# Reading a nanobody interface with thioredoxin

The target is thioredoxin from Terrisporobacter sp.: MAKILNDSEFYRGIKDVDKLTVIDFFAVWCGPCKMLTPIFESLSKEMITEVTFGKIDIDRSFEIAEAYEIVSVPTMVMFRNGVEVDRIVGFVPKDQIKSKIKAHL

The starting binder is a 116-residue nanobody (VHH): QVQLVESGGGLVQPRGSLRLSCAASGFTNRILDMSWYRQAPGKEREMVSTIYLLIGRTNYSDSVKGRFTISRDNAKNTVYLHMNSLKPEDTAVYYCNALSRFENPWGQGTQVTVSS

This is the structural model for those sequences.
């Protein structure tokens, strides 16, 4: 299950982790974000052994969103060993998300 | 090229103090956090302290709370670990680490030895 992270959990969750981590940057007022939620949850269960999934509410963690240059929501950012390796901007179908994730496995 | 250079390690008696320094250079992206880790012989590397530069927060492992303080000097782009009340159990190689959007380098480490 994808957890909504606070700042401390986000930094600890991506640091020193060789396992790929995918973070969904979202806002509660965002319609496309709500459409993405069930897709993101489905992927988190399908890929639980290969990928760690988490969420950041940009209104609760705006400094983190700024540091990673999140200019629209939803944006999914992929991390490996603490650094950004890829991102998906906007809503896309599940198969496209899964394919992009698999390219980093 | 990005570099982190640690200094200040050495041999010290129990209950003594040391100050470690970590100088950062060559970063093209804003540094988000800087941390101290340590690794004793036969043990896994463990977090000691982190300073989150964007939000000004610090974090400490339970084993060093109240004895160690992490601080920064933005003018020199340098982070310090002030170690007080040192114990033989603090003997380790201390490593500096920094995180930016695209880089997560480590320093080469500095040895701290607390004699028994």
């Amino acid at each position: 299950m994808a957890k909504i992270l606070n700042d401390s959990e986000f930094y600890r969750g991506i640091k020193d982790v060789d396992k790929l981590t995918v973070i969904d940057f979202f806002a509660v007022w965002c319609g496309p974000c709500k459409m993405l939620t069930p897709i993101f949850e489905s992927l988190s269960k399908e890929m639980i052994t290969e990928v760690t999934f988490g969420k950041i509410d940009i209104d609760r963690s705006f400094e983190i969103a700024e540091a990673y240059e999140i200019v629209s929501v939803p944006t999914m950012v992929m991390f490996r060993n603490g650094v950004e390796v890829d991102r998906i901007v906007g809503f896309v179908p599940k198969d496209q998300i899964k394919s992009k994730i698999k390219a980093h496995l | 090229q990005v570099q982190l250079v640690e200094s200040g390690g050495g041999l010290v008696q129990p209950r003594g103090s040391l100050r470690l320094s970590c100088a950062a250079s060559g970063f093209t992206n804003r540094i988000l956090d800087m941390s101290w880790y340590r690794q004793a012989p036969g043990k896994e590397r463990e977090m000691v302290s982190t300073i989150y530069l964007l939000i000004g927060r610090t974090n400490y492992s339970d084993s060093v709370k109240g004895r160690f303080t992490i601080s920064r000097d933005n003018a020199k782009n340098t982070v310090y670990l002030h170690m007080n009340s040192l114990k033989p159990e603090d003997t380790a190689v201390y490593y500096c680490n920094a995180l930016s959007r695209f880089e997560n380098p480590w320093g080469q480490g500095t040895q701290v030895t607390v004699s028994s």

The site spans the target's helical residues around Tyr11 and Tyr68, loop residues including Lys15, Asp16 and Gly82, and a strand carrying Val83 and Glu84. The nanobody meets it with its three binding loops, CDR1 to CDR3, and framework residue Tyr37. Numbering is sequential along each chain rather than following an antibody scheme.

All structures and binding effects here come from computation, not measurement. Each trial makes substitutions in the reference, the best binder so far, and is compared with it.

## CDR3 and the Lys15 region

Trial 1. What does E103N do in CDR3?

Prediction: The variant is a much poorer predicted binder and is dropped. Binder Glu103 only grazes target Val83, yet with asparagine no reliable pose emerges. So faint a contact does not explain the loss.

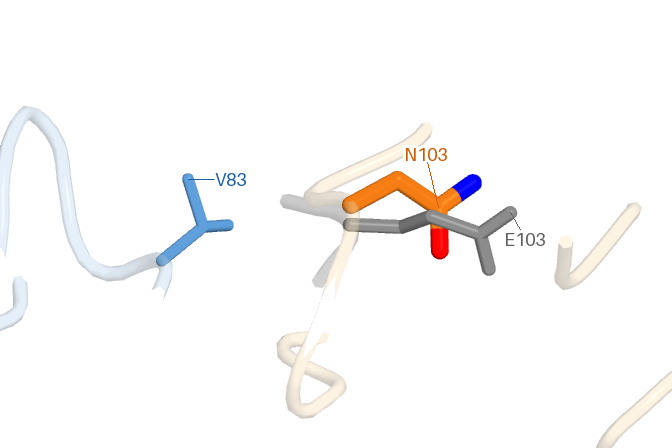
E103N near target Val83, with the old side chain gray, the new one orange and target residues blue. Here and below, any dashes link polar atoms that lie close in one sampled model; only those that persist from model to model count as bonds in the text.

Trial 2. What follows from D33I+N97W, in CDR1 and CDR3?

Prediction: This is a better predicted binder and becomes the reference. The binder's Asp33 salt bridge and Asn97 hydrogen bond to target Lys15 give way to packing: Ile33 against target Tyr11 and Lys15, and Trp97 against Lys15. Binder Tyr37 gains a hydrogen bond to that lysine, and binder Asn104 settles against target Val83. Lysine has a long hydrocarbon stem, so covering it while bonding to its tip may explain the pair's gain.

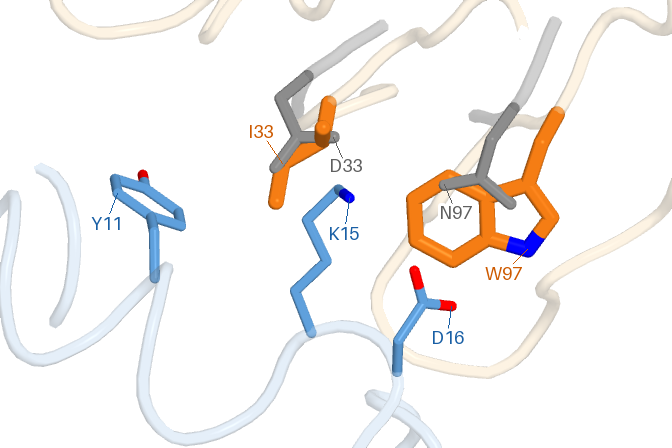
D33I+N97W with target Tyr11, Lys15 and Asp16.

Trial 3. Does the isomer swap L99I matter in CDR3?

Prediction: It gives a poorer predicted binder, so leucine stays. Binder Leu99 rests on target Gly82; isoleucine keeps that contact and adds target Lys15. Its branching nearer the backbone may fit less comfortably, despite the added contact.

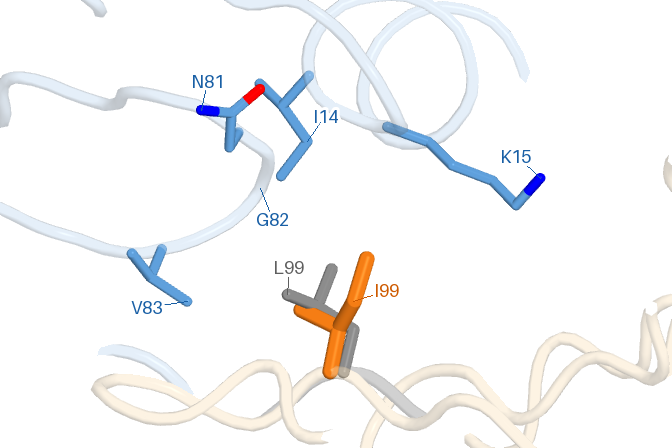
L99I among target Ile14, Lys15, Gly82 and Val83.

## CDR2 and CDR1 beside the helices

Trial 4. How does L54D fare in CDR2?

Prediction: Predicted binding is about the same, and the reference stands. Binder Leu54 skims target Tyr11, Glu63 and Ala67. Aspartate hydrogen-bonds to Tyr11 but brings negative charge near Glu63, and the effects may cancel.

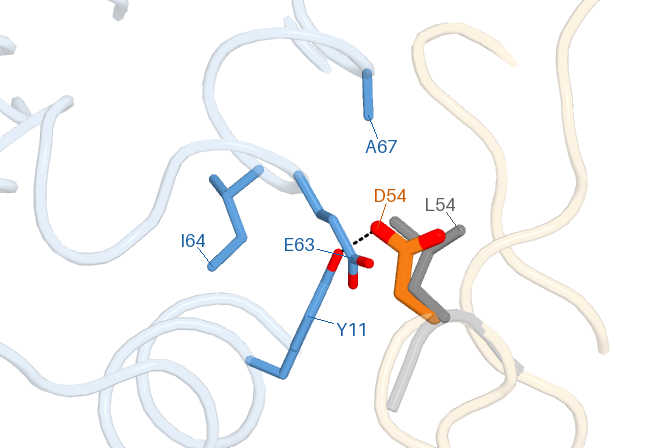
L54D with target Tyr11, Glu63 and Ala67.

Trial 5. What about N59S, also in CDR2?

Prediction: The variant is neither a better nor a poorer predicted binder and is not kept. Neither small polar side chain makes a steady contact with the target.

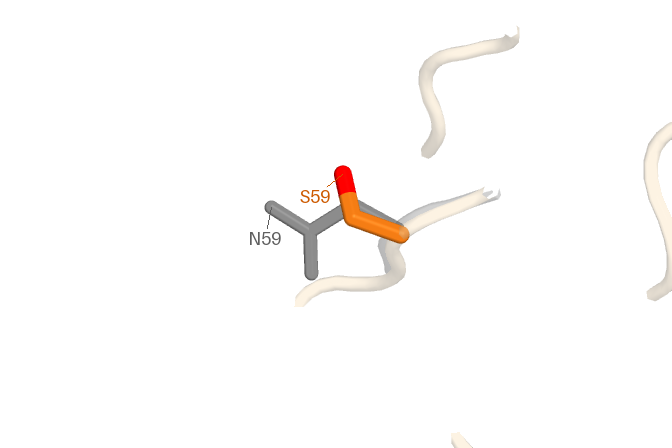
N59S, with no target residue close enough to draw.

Trial 6. What happens with N29H in CDR1?

Prediction: A better predicted binder results, and His29 joins the reference. Asparagine and histidine both merely brush target Glu69, so the contacts leave the gain unexplained.

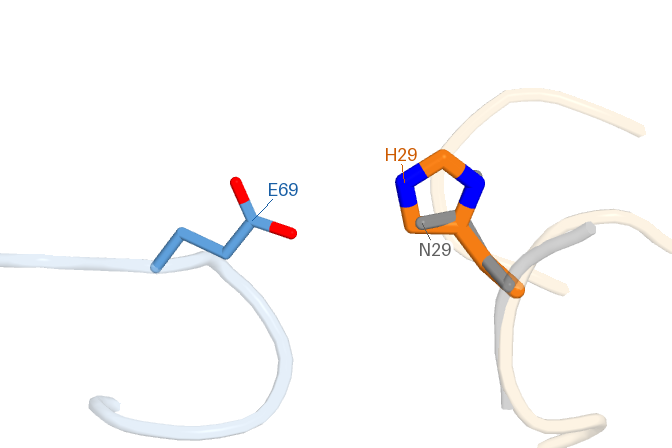
N29H near target Glu69.

## The centre of the site and its rim

Trial 7. How does Y52T+L99N, in CDR2 and CDR3, compare?

Prediction: It is a far poorer predicted binder and is discarded. Binder Thr52 still packs on target Tyr11, as Tyr52 does. Binder Asn99 trades leucine's packing on target Gly82 and Val83 for hydrogen bonds to target Tyr68 and the Gly82 backbone. Binder Arg30 gains a salt bridge to target Glu66, but binder Ile33 loses its packing on target Lys15, and binder Tyr37 its bond to it. The new polar contacts apparently cannot repay these losses.

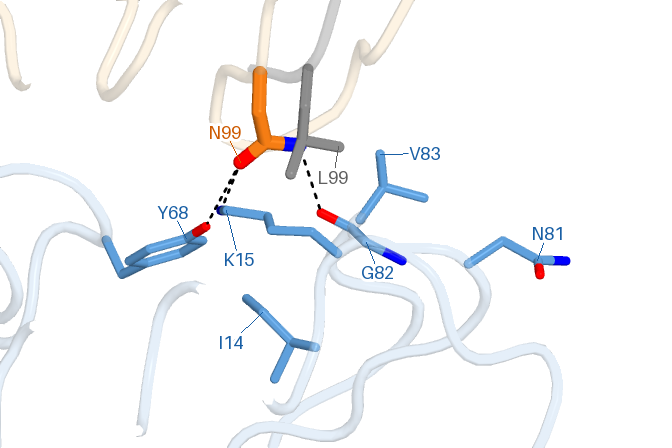
L99N with target Lys15, Tyr68, Gly82 and Val83.

Trial 8. What if I33D+W97N restores the starting residues at these positions?

Prediction: The result is a poorer predicted binder, so Ile33 and Trp97 remain. The salt bridge and hydrogen bond to target Lys15 return in place of packing. Binder Tyr37 loses its bond to that lysine, while binder Leu99 and Asn104 lose their packing on target Val83. This mirrors trial 2.

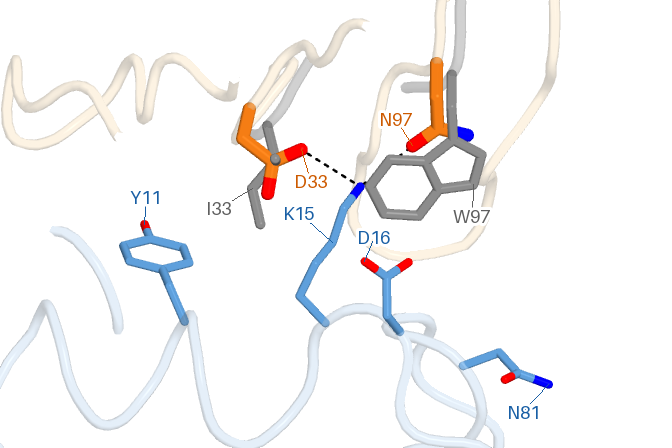
I33D+W97N with target Tyr11, Lys15 and Asp16.

Trial 9. What does R30F+S35G do in CDR1?

Prediction: The pair makes a much poorer predicted binder and is dropped. Binder Arg30 and Ser35 lightly touch target Glu66 and Lys15, respectively; their replacements hold no steady contact. Also lost are binder Ile33's packing on target Lys15, binder Tyr37's bond to target Asp16 and binder Leu99's packing on target Val83. Flexible glycine might loosen the binding face, but either substitution could be responsible.

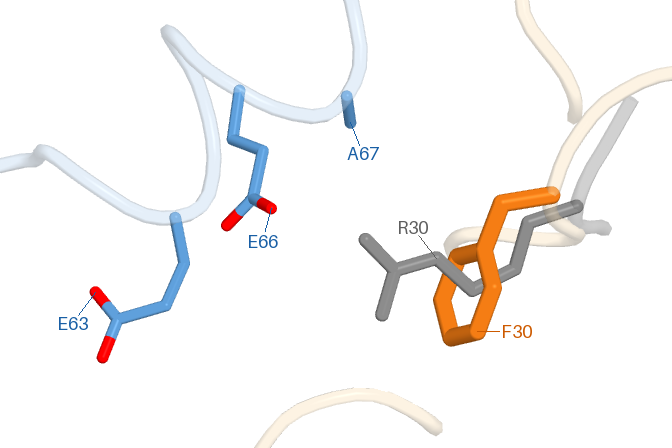
R30F with target Glu63, Glu66 and Ala67.

Trial 10. And R30S+F102L, in CDR1 and CDR3?

Prediction: This too is a far poorer predicted binder, leaving the reference unchanged. Binder Ser30 loses arginine's faint contact with target Glu66. Binder Leu102 packs on target Glu84 as phenylalanine does, and binder Ile55 gains packing on target Tyr11. These modest changes do not account for the drop.

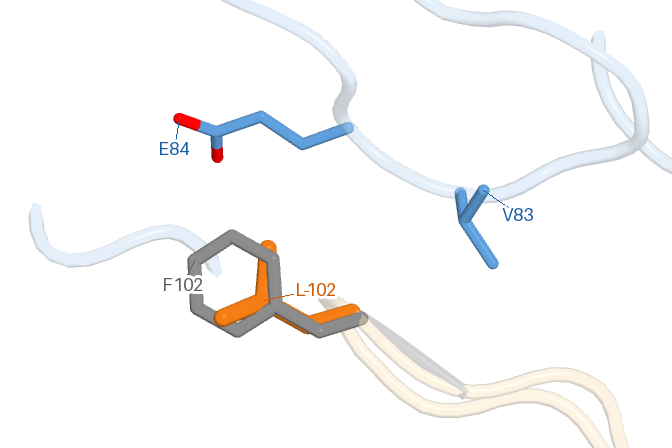
F102L with target Val83 and Glu84.

Trial 11. How does L54D fare now that the binder carries His29?

Prediction: Predicted binding again holds level, and leucine stays. Binder position 54 exchanges packing on target Glu63 for a hydrogen bond to target Tyr11. Binder Leu32 gains packing on target Ala67, and binder Ile55 on Tyr11, but the trade appears even.

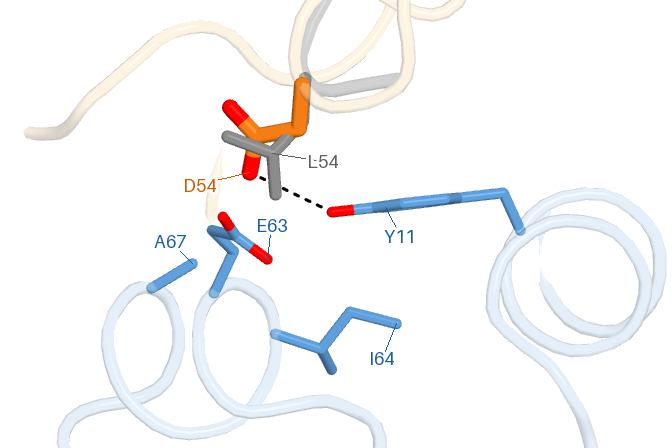
L54D beside target Tyr11, Glu63, Ile64 and Ala67.

## CDR3 along the target strand

Trial 12. What comes of L99S+R101F?

Prediction: The variant is a much poorer predicted binder and is set aside. No dependable pose is found. In the reference, binder Leu99 covers target Gly82 and Val83, while binder Arg101 packs on target Tyr68 and Glu84, forms salt bridges with target Glu69 and Glu84, and pairs backbones with Glu84. Serine offers little nonpolar surface and phenylalanine no charge, so both may contribute.

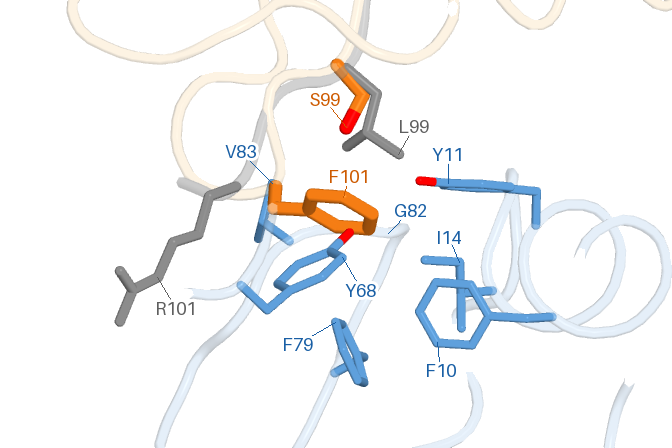
L99S+R101F laid onto the reference pose, with target Tyr68, Gly82 and Val83.

Trial 13. What does alanine do at position 103, in E103A?

Prediction: There is no real change in predicted binding, and Glu103 is retained. Both side chains just graze target Val83. The charge looks dispensable here, so its removal is an unconvincing explanation for trial 1, though that trial used an earlier reference.

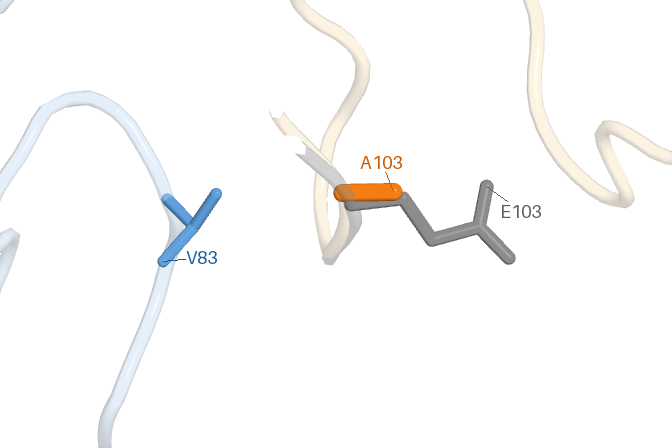
E103A near target Val83.

Trial 14. How does L54P+L99P, in CDR2 and CDR3, turn out?

Prediction: It yields a far poorer predicted binder and is not adopted. The pose shifts: binder Pro54 loses leucine's packing on target Glu63, and binder Pro99 meets target Tyr11 instead of Gly82 and Val83. Binder Leu32 moves from target Tyr68 to Glu66 and Ala67. At target Lys15, binder Ile33 loses its packing and binder Tyr37 packs instead of hydrogen-bonding. Proline restricts the backbone and may distort either loop.

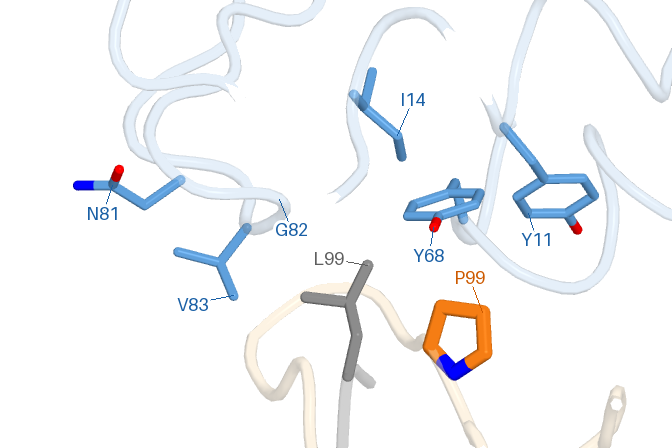
L99P with target Tyr11, Tyr68, Gly82 and Val83.

## Around target Tyr11, Arg12 and Lys15

Trial 15. What does L54D+R57S do in CDR2?

Prediction: The combination is a better predicted binder and becomes the reference. Binder Asp54 gives up leucine's packing on target Glu63 to hydrogen-bond and pack with target Tyr11, which binder Ile55 also packs against. Binder Arg57 skims target Ser8, whereas Ser57 skims target Arg12. Removing a bulky positive side chain near Arg12 may help. Since L54D alone makes no difference, R57S seems to matter, either itself or in partnership.

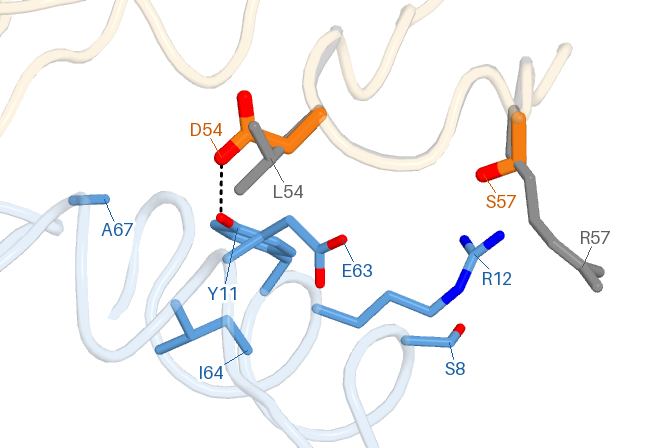
L54D+R57S with target Ser8, Tyr11, Arg12 and Glu63.

Trial 16. What does N59S do with Ser57 nearby in the binder?

Prediction: It is about as good a predicted binder as the reference, and Asn59 stays. Both side chains only brush target Arg12, consistent with a peripheral position.

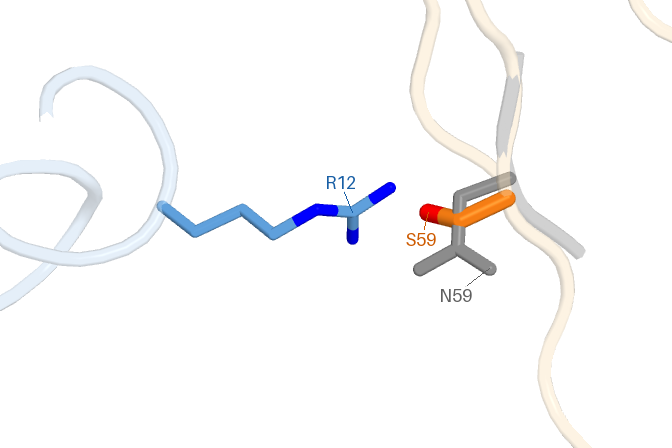
N59S near target Arg12.

Trial 17. What happens with W97N alone in CDR3?

Prediction: Predicted binding is essentially unchanged, and Trp97 is kept. Asparagine hydrogen-bonds to target Lys15 in place of tryptophan's packing, while binder Tyr37 loses its bond to that lysine and binder Thr50 and Tyr52 their packing on it. This tolerance suggests Ile33 matters more in trials 2 and 8, although position 33 is never changed alone.

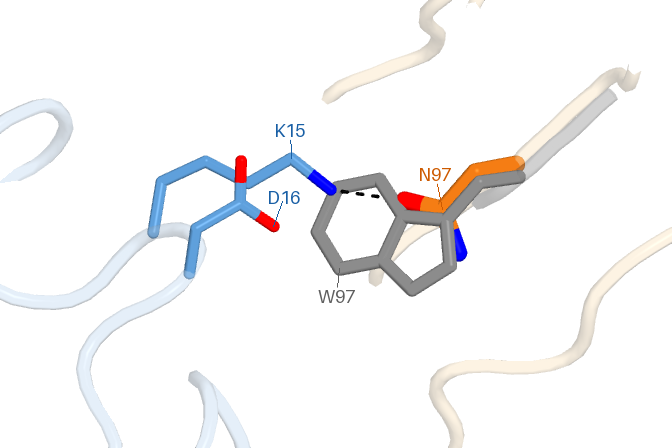
W97N with target Lys15 and Asp16.

## What this target asks of a binder

The best design carries N29H+D33I+L54D+R57S+N97W. It is a far better predicted binder than the start, with a confidently modelled interface.

Its sequence is: QVQLVESGGGLVQPRGSLRLSCAASGFTHRILIMSWYRQAPGKEREMVSTIYLDIGSTNYSDSVKGRFTISRDNAKNTVYLHMNSLKPEDTAVYYCWALSRFENPWGQGTQVTVSS

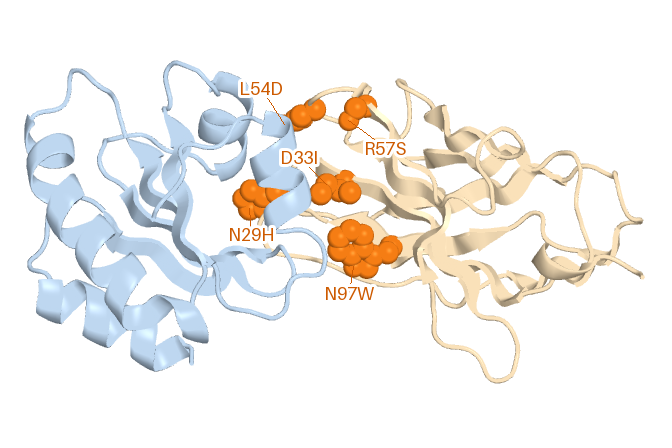
The final complex, with the target pale blue, the binder pale orange and side chains that differ from the start as orange spheres.

The predictions favor nonpolar and aromatic cover over target Tyr11 and Lys15, supplied by binder Leu32, Ile33, Tyr52 and Ile55, with binder Tyr37 hydrogen-bonding to target Lys15 and Asp16. Binder position 97 accepts tryptophan or asparagine in the final setting. Binder Asp54, bonded to target Tyr11, is favored together with a small Ser57, and His29 is preferred for reasons the contacts do not reveal.

Along the target's Gly82 to Glu84 stretch, the predictions favor leucine at binder position 99, where even isoleucine does worse. Binder Arg101 supplies positive charge to target Glu69 and Glu84 despite nearby target Arg87, with binder Phe102 and Asn104 completing the contact, though none of these is tested alone.

The predictions argue against Asn103, against restoring Asp33 with Asn97, and against the pairs that put a polar residue or proline at binder position 99 or replace binder Arg30. Extra hydrogen bonds or salt bridges are not enough when the packing at the centre of the site suffers.